Designing a minibinder against a bacterial TIGR04540 family protein

Our target was a bacterial protein of the TIGR04540 family, with this sequence: MNILKNPTTVKLLAAQLILACDAYISMKISEKQFKDLIFHYASYHGTKLFSHNGINPTVINRIGKKRLELVNIMLQGFQYKL

The site was a mostly helical surface, where hydrophobic side chains lay among charged ones. Against it we set a 68-residue minibinder: SLIEELKEAAEGIKSKKEAAEYLRREFLKYVKKLSGESATIAFLYNAKAQFTDDPKEILKIYDYGINQ

All the structures were models, and the effects on binding were estimated from them without any experimental test.

At the start, the binder met the target through its third helix. Binder L44 rested against target Y24, I73 and M74, and binder F51 against target I25, K66, R67 and L70. Between them, binder A47 and Q50 faced target E69, while binder K48 lay along target Y24 and I25. A script chose the substitutions, and each candidate was made from the best design so far, which I'll call the working design, and then compared with it.

We began with K48Q, at the binder lysine that lay along target Y24 and I25. Should this substitution be made, the prediction ran, recognition of the target would deteriorate sharply. No reliable arrangement of the complex emerged, so we had no new contacts to inspect. Glutamine is shorter than lysine and uncharged, and either difference may have mattered.

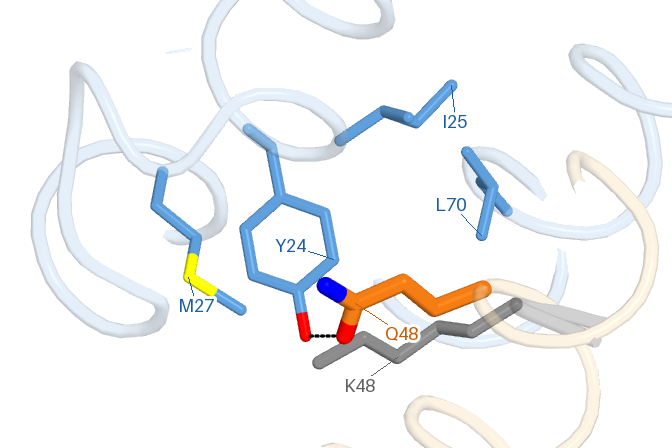
K48Q beside target Y24, I25, M27 and L70, with the old side chain in gray, the new one in orange and target residues in blue. These views use one predicted model apiece and draw its polar contacts as dashes; the text goes by what most predictions agree on, which may be fewer bonds.

The next candidate paired K48Q with Q50N. Binder Q50 had leaned on target K66 and hydrogen-bonded to E69. Our calculations indicated that the pair strongly disfavored complex formation, and they left the binder's position uncertain. Asparagine might have been too short to reach E69, but K48Q had already done badly alone, so we could not assign Q50N a share.

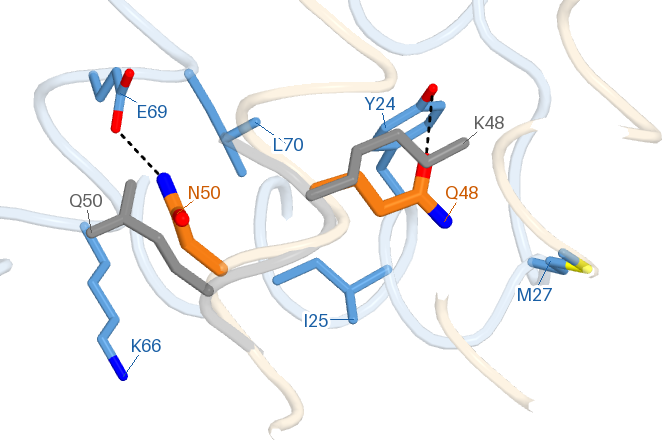
K48Q and Q50N, with target Y24, I25, K66 and E69 nearby.

Then came L44I, which swapped the leucine against target Y24, I73 and M74 for its isomer. In the models, it appeared to impair binding severely, and no dependable complex was found. Isoleucine is just as hydrophobic but branches closer to the backbone, which suggested that this patch was sensitive to shape.

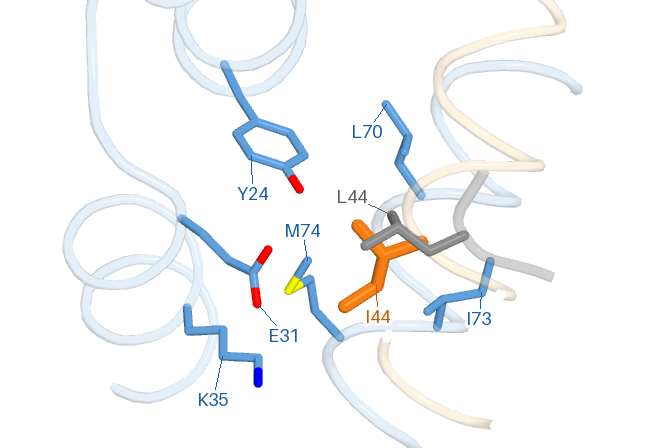
L44I among target Y24, L70, I73 and M74.

Earlier in helix 3, the binder was changed by T40W and I41R. T40 had only grazed target Q76, and I41 had had no consistent partner. What followed for predicted binding was enhancement, and this candidate became the working design.

W40 spread over target I73, M74, Q76, G77, Y80 and L82 and hydrogen-bonded to the backbone of I73, while R41 formed a salt bridge with target E31. That glutamate also gained a contact with binder L44 and a hydrogen bond from binder Y45. Binder A47 reached target L70, although K48 let go of target I25. A broad ring on hydrophobic surface and a positive charge beside a carboxylate both made chemical sense, but they arrived together, so neither could take the credit alone.

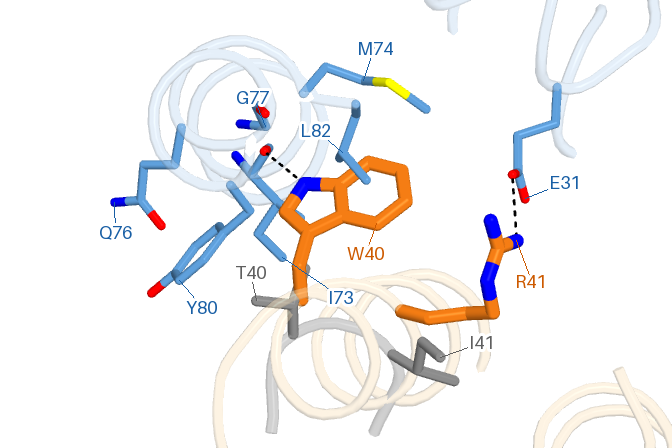
T40W and I41R, with target E31, I73, M74, Q76, G77, Y80 and L82.

G36M altered a binder loop glycine that had brushed target Y80. Applied to the working design, it yielded a far looser predicted binder, with no trustworthy placement on the target. So faint a contact hardly explained that. Glycine can adopt backbone angles that other residues find costly, and the loop may have needed that freedom.

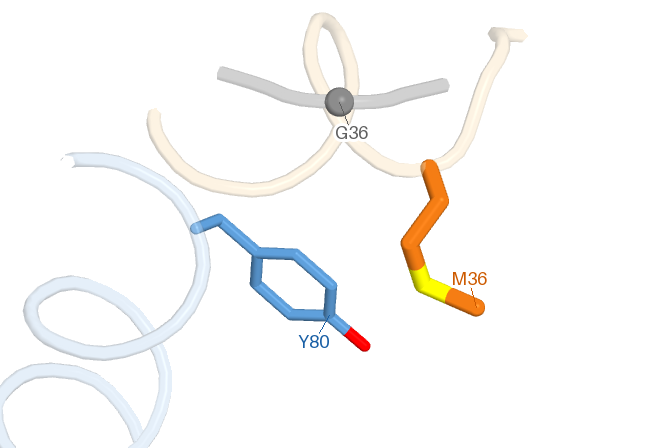
G36M and target Y80.

We returned to binder L44, now touching target Y24, E31, I73 and M74, with L44K. The forecast was that, should lysine go here, recognition would be much poorer. The complex could not be modeled with confidence. Even with E31 close by, a charge among hydrophobic side chains was probably costly. Together with L44I, this pointed to a need for both leucine's shape and its nonpolar character.

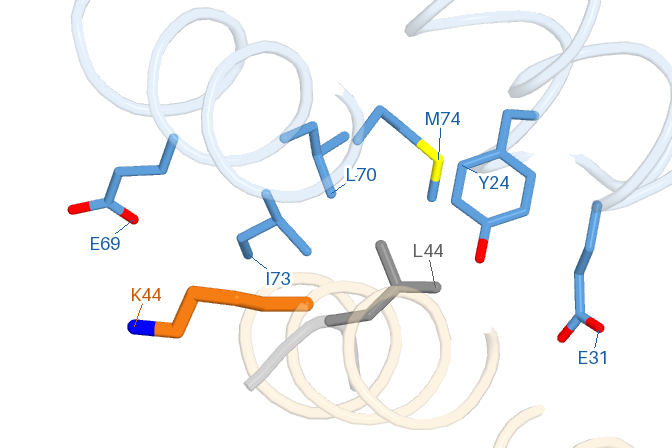
L44K facing target Y24, E31, I73 and M74.

Q50F replaced the glutamine that hydrogen-bonded to target E69 and met K66 through both packing and a backbone hydrogen bond. Our calculations indicated that it disfavored complex formation. The phenylalanine only skimmed K66 and offered E69 no hydrogen bond. Binder K48 regained target I25, but Y45 lost its bond to target E31, and A47 its contact with target E69. This charged part of the site seemed to suit a polar amide better than a nonpolar ring.

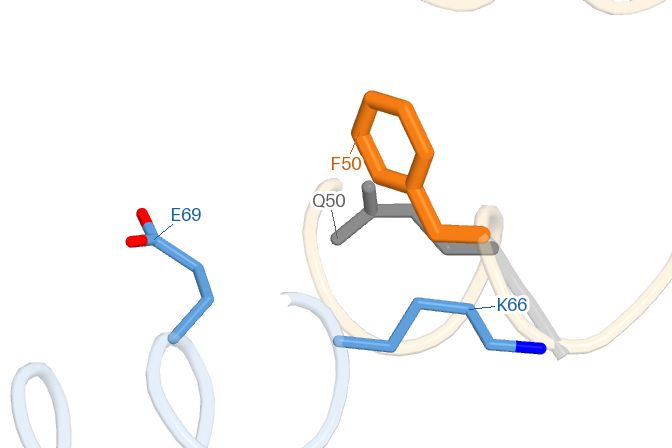
Q50F next to target K66 and E69.

Another candidate combined Q50H with F51M, changing that same glutamine and the ring that sat against target I25, K66, R67 and L70. The pair appeared to impair modeled binding greatly and gave no convincing complex. Histidine may have missed glutamine's hydrogen-bond geometry, or methionine may have filled the ring's space poorly; we could not separate the two.

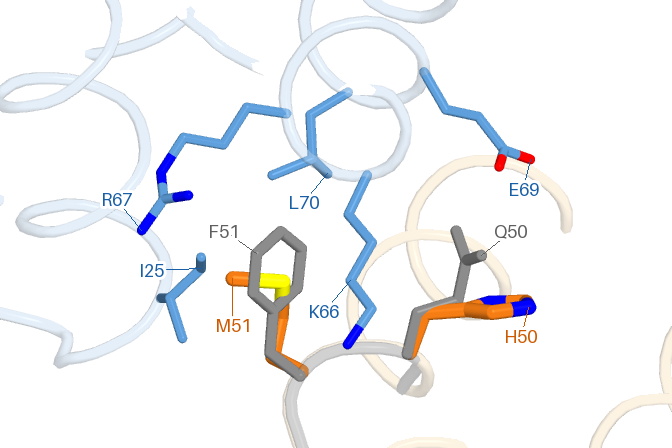
Q50H and F51M laid onto the earlier design's pose, with target I25, K66, R67, E69 and L70.

Over in helix 4, the binder was changed by Y64K, at a tyrosine with no lasting contact with the target. What followed was a gain in predicted binding, and K64 joined W40 and R41 in the working design. The lysine made no lasting contact either. Elsewhere, binder K48 recovered target I25, while L44 and Y45 lost their contacts with target E31, and Q50 its backbone hydrogen bond to target K66. These shifts did not explain the gain, though an indirect effect through the binder's fold or charge was possible.

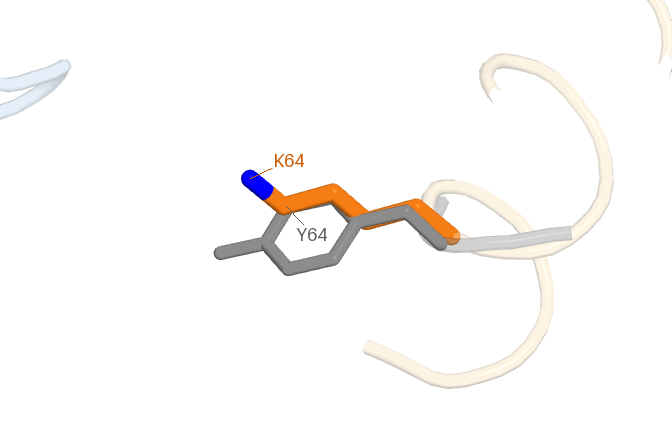
Y64K, with no target residue close enough to be drawn.

A47S added a hydroxyl to the helix 3 alanine that rested on target E69. Applied to this binder, it yielded tighter predicted binding, and it was carried forward. Serine kept the contact with E69 and added a hydrogen bond to it, while binder W40 drew away from target G77 and Y80. The likely benefit was a donor for the carboxylate at very little cost in space.

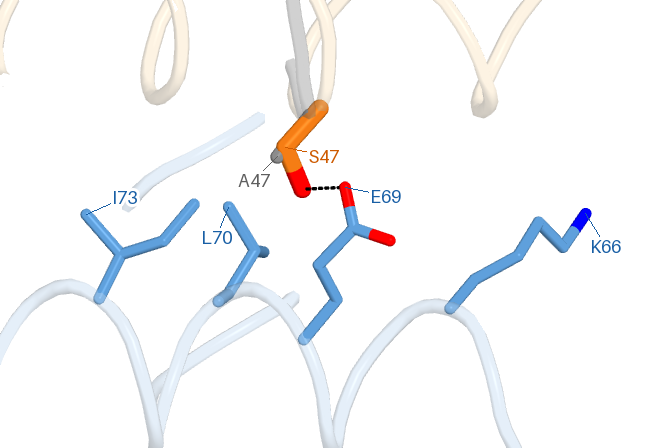
A47S amid target K66, E69, L70 and I73.

R41D reversed the charge of the binder residue that formed the salt bridge with target E31. Should that reversal be made, the models said, recognition would fall off steeply. They settled on no clear binding arrangement. Aspartate presumably replaced an attraction with a repulsion, which supported a role for the arginine in its own right.

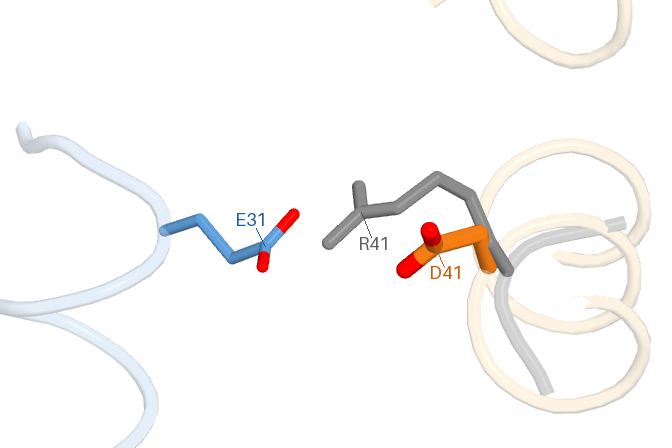
R41D laid onto the earlier design's pose, opposite target E31.

Next were F43D and F51I, both in helix 3. Binder F43 had touched target I73, and F51 had covered target I25, K66, R67 and L70. Our calculations indicated that the combination weighed heavily against complex formation, and the binder could not be placed reliably. A charge beside I73 and a smaller, branched side chain at position 51 could each have spoiled the packing, but neither was tried alone.

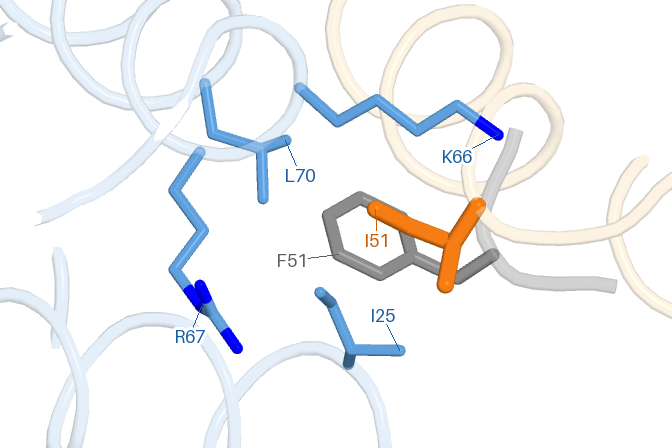
F51I with target I25, K66, R67 and L70.

S47T and K48D came together. The serine had hydrogen-bonded to target E69, and the lysine, lying along target Y24 and I25, by now also hydrogen-bonded to Y24. The pair appeared to do great harm to computed binding, leaving no credible complex. Aspartate, like glutamine before it, lacked lysine's reach and positive charge, although this candidate could not tell us how much each substitution contributed.

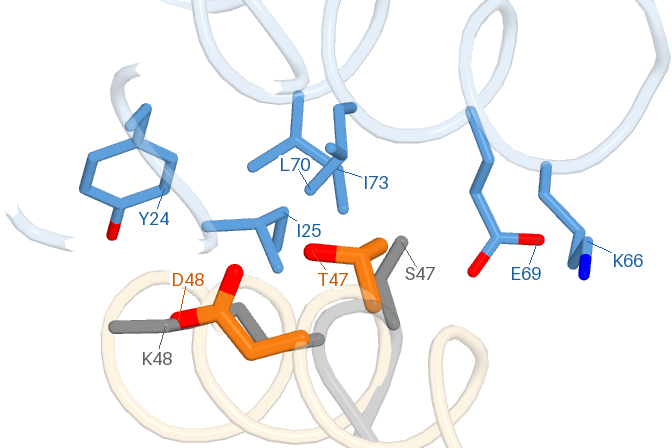
S47T and K48D laid onto the earlier design's pose, near target Y24, I25, E69 and L70.

The binder was then changed by S47Y, at the serine bonded to target E69. What followed for predicted binding was a large impairment, with no well-defined interface to examine. Tyrosine kept a hydroxyl but carried it at the end of a bulky ring, probably too much for a space that had accepted alanine and serine.

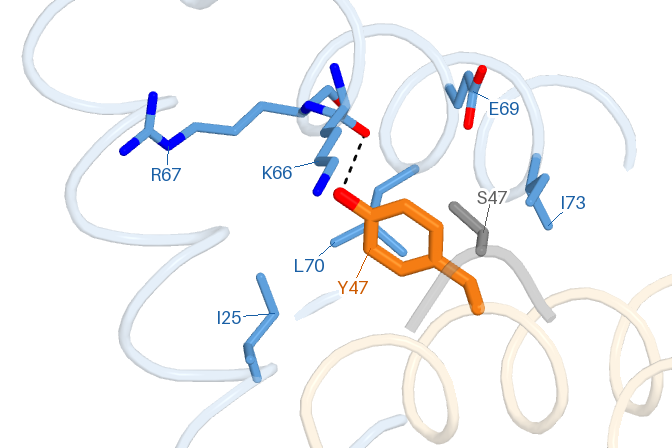
S47Y surrounded by target I25, K66, R67, E69, L70 and I73.

S47T on its own added just a methyl group to that same partner of target E69. Applied to the working design, it yielded a binder expected to hold far more loosely. Here we could inspect the contacts: threonine kept the hydrogen bond to E69 and also touched target L70 and I73, while binder K48 lost its hydrogen bond to target Y24. So extra contact did not mean a better design. The branch may have crowded the interface or suited the helix less well, and position 47 again seemed to prefer something small.

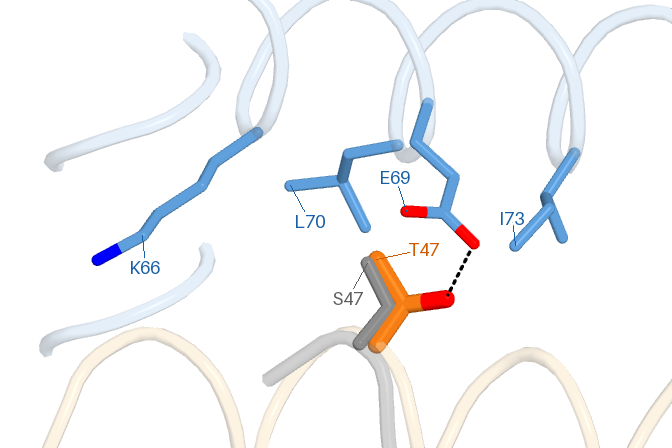
S47T beside target K66, E69, L70 and I73.

K48Y with Q50Y put tyrosines in place of the lysine on target Y24 and I25 and the glutamine on target K66 and E69. Should both be made, we were told by the calculation, recognition would worsen greatly. The bound arrangement was unresolved. Rigid rings may have been poor substitutes for flexible polar side chains, in keeping with earlier candidates at both positions, but their separate effects remained unknown.

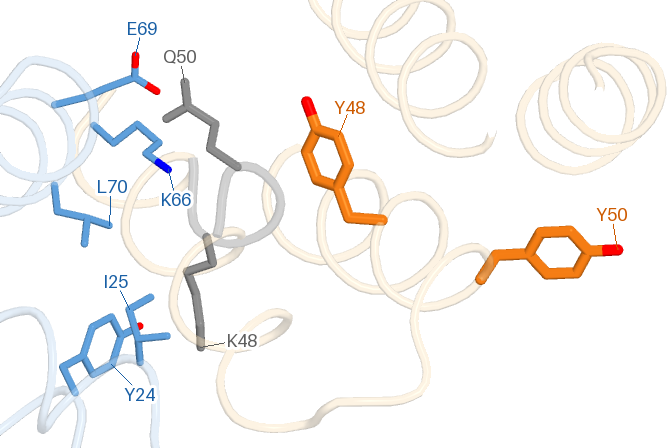
K48Y and Q50Y laid onto the earlier design's pose, with target Y24, I25, K66, E69 and L70.

The best design overall carried T40W, I41R, A47S and Y64K. It ranked far above the start, and its interface was predicted with confidence. Its sequence was: SLIEELKEAAEGIKSKKEAAEYLRREFLKYVKKLSGESAWRAFLYNSKAQFTDDPKEILKIYDKGINQ

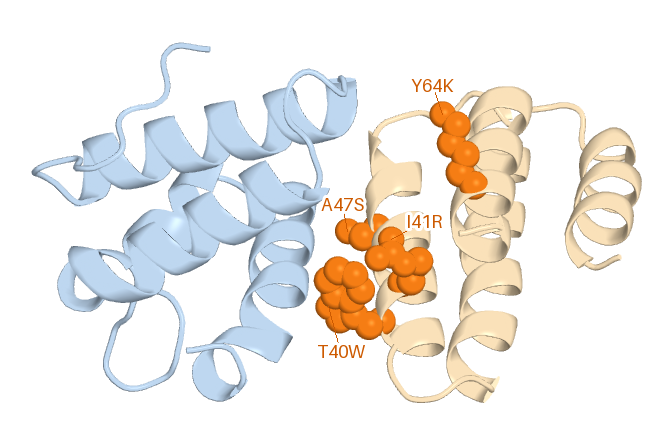
The whole final complex, with the target in pale blue, the binder in pale orange and the side chains that differ from the start as orange spheres.

So what did this target want? The predictions favored a binder helix that laid hydrophobic side chains along the site: W40, F43 and L44 around target I73, with the tryptophan also bonding to its backbone, and F51 against target I25 and L70. Around these they favored well-matched polar partners: a positive R41 for target E31, a long K48 along target Y24, and a small S47 and a flexible Q50 for target E69. Beyond that helix, they preferred glycine in the loop at binder position 36 and, for reasons the contacts left open, lysine over tyrosine at 64.

On the binder, the predictions argued against early branching or charge at 44, a negative charge at 41, added bulk at 47, giving up lysine at 48 and a nonpolar ring at 50. They also favored keeping the aromatic rings at 43 and 51, though that evidence came only from paired substitutions.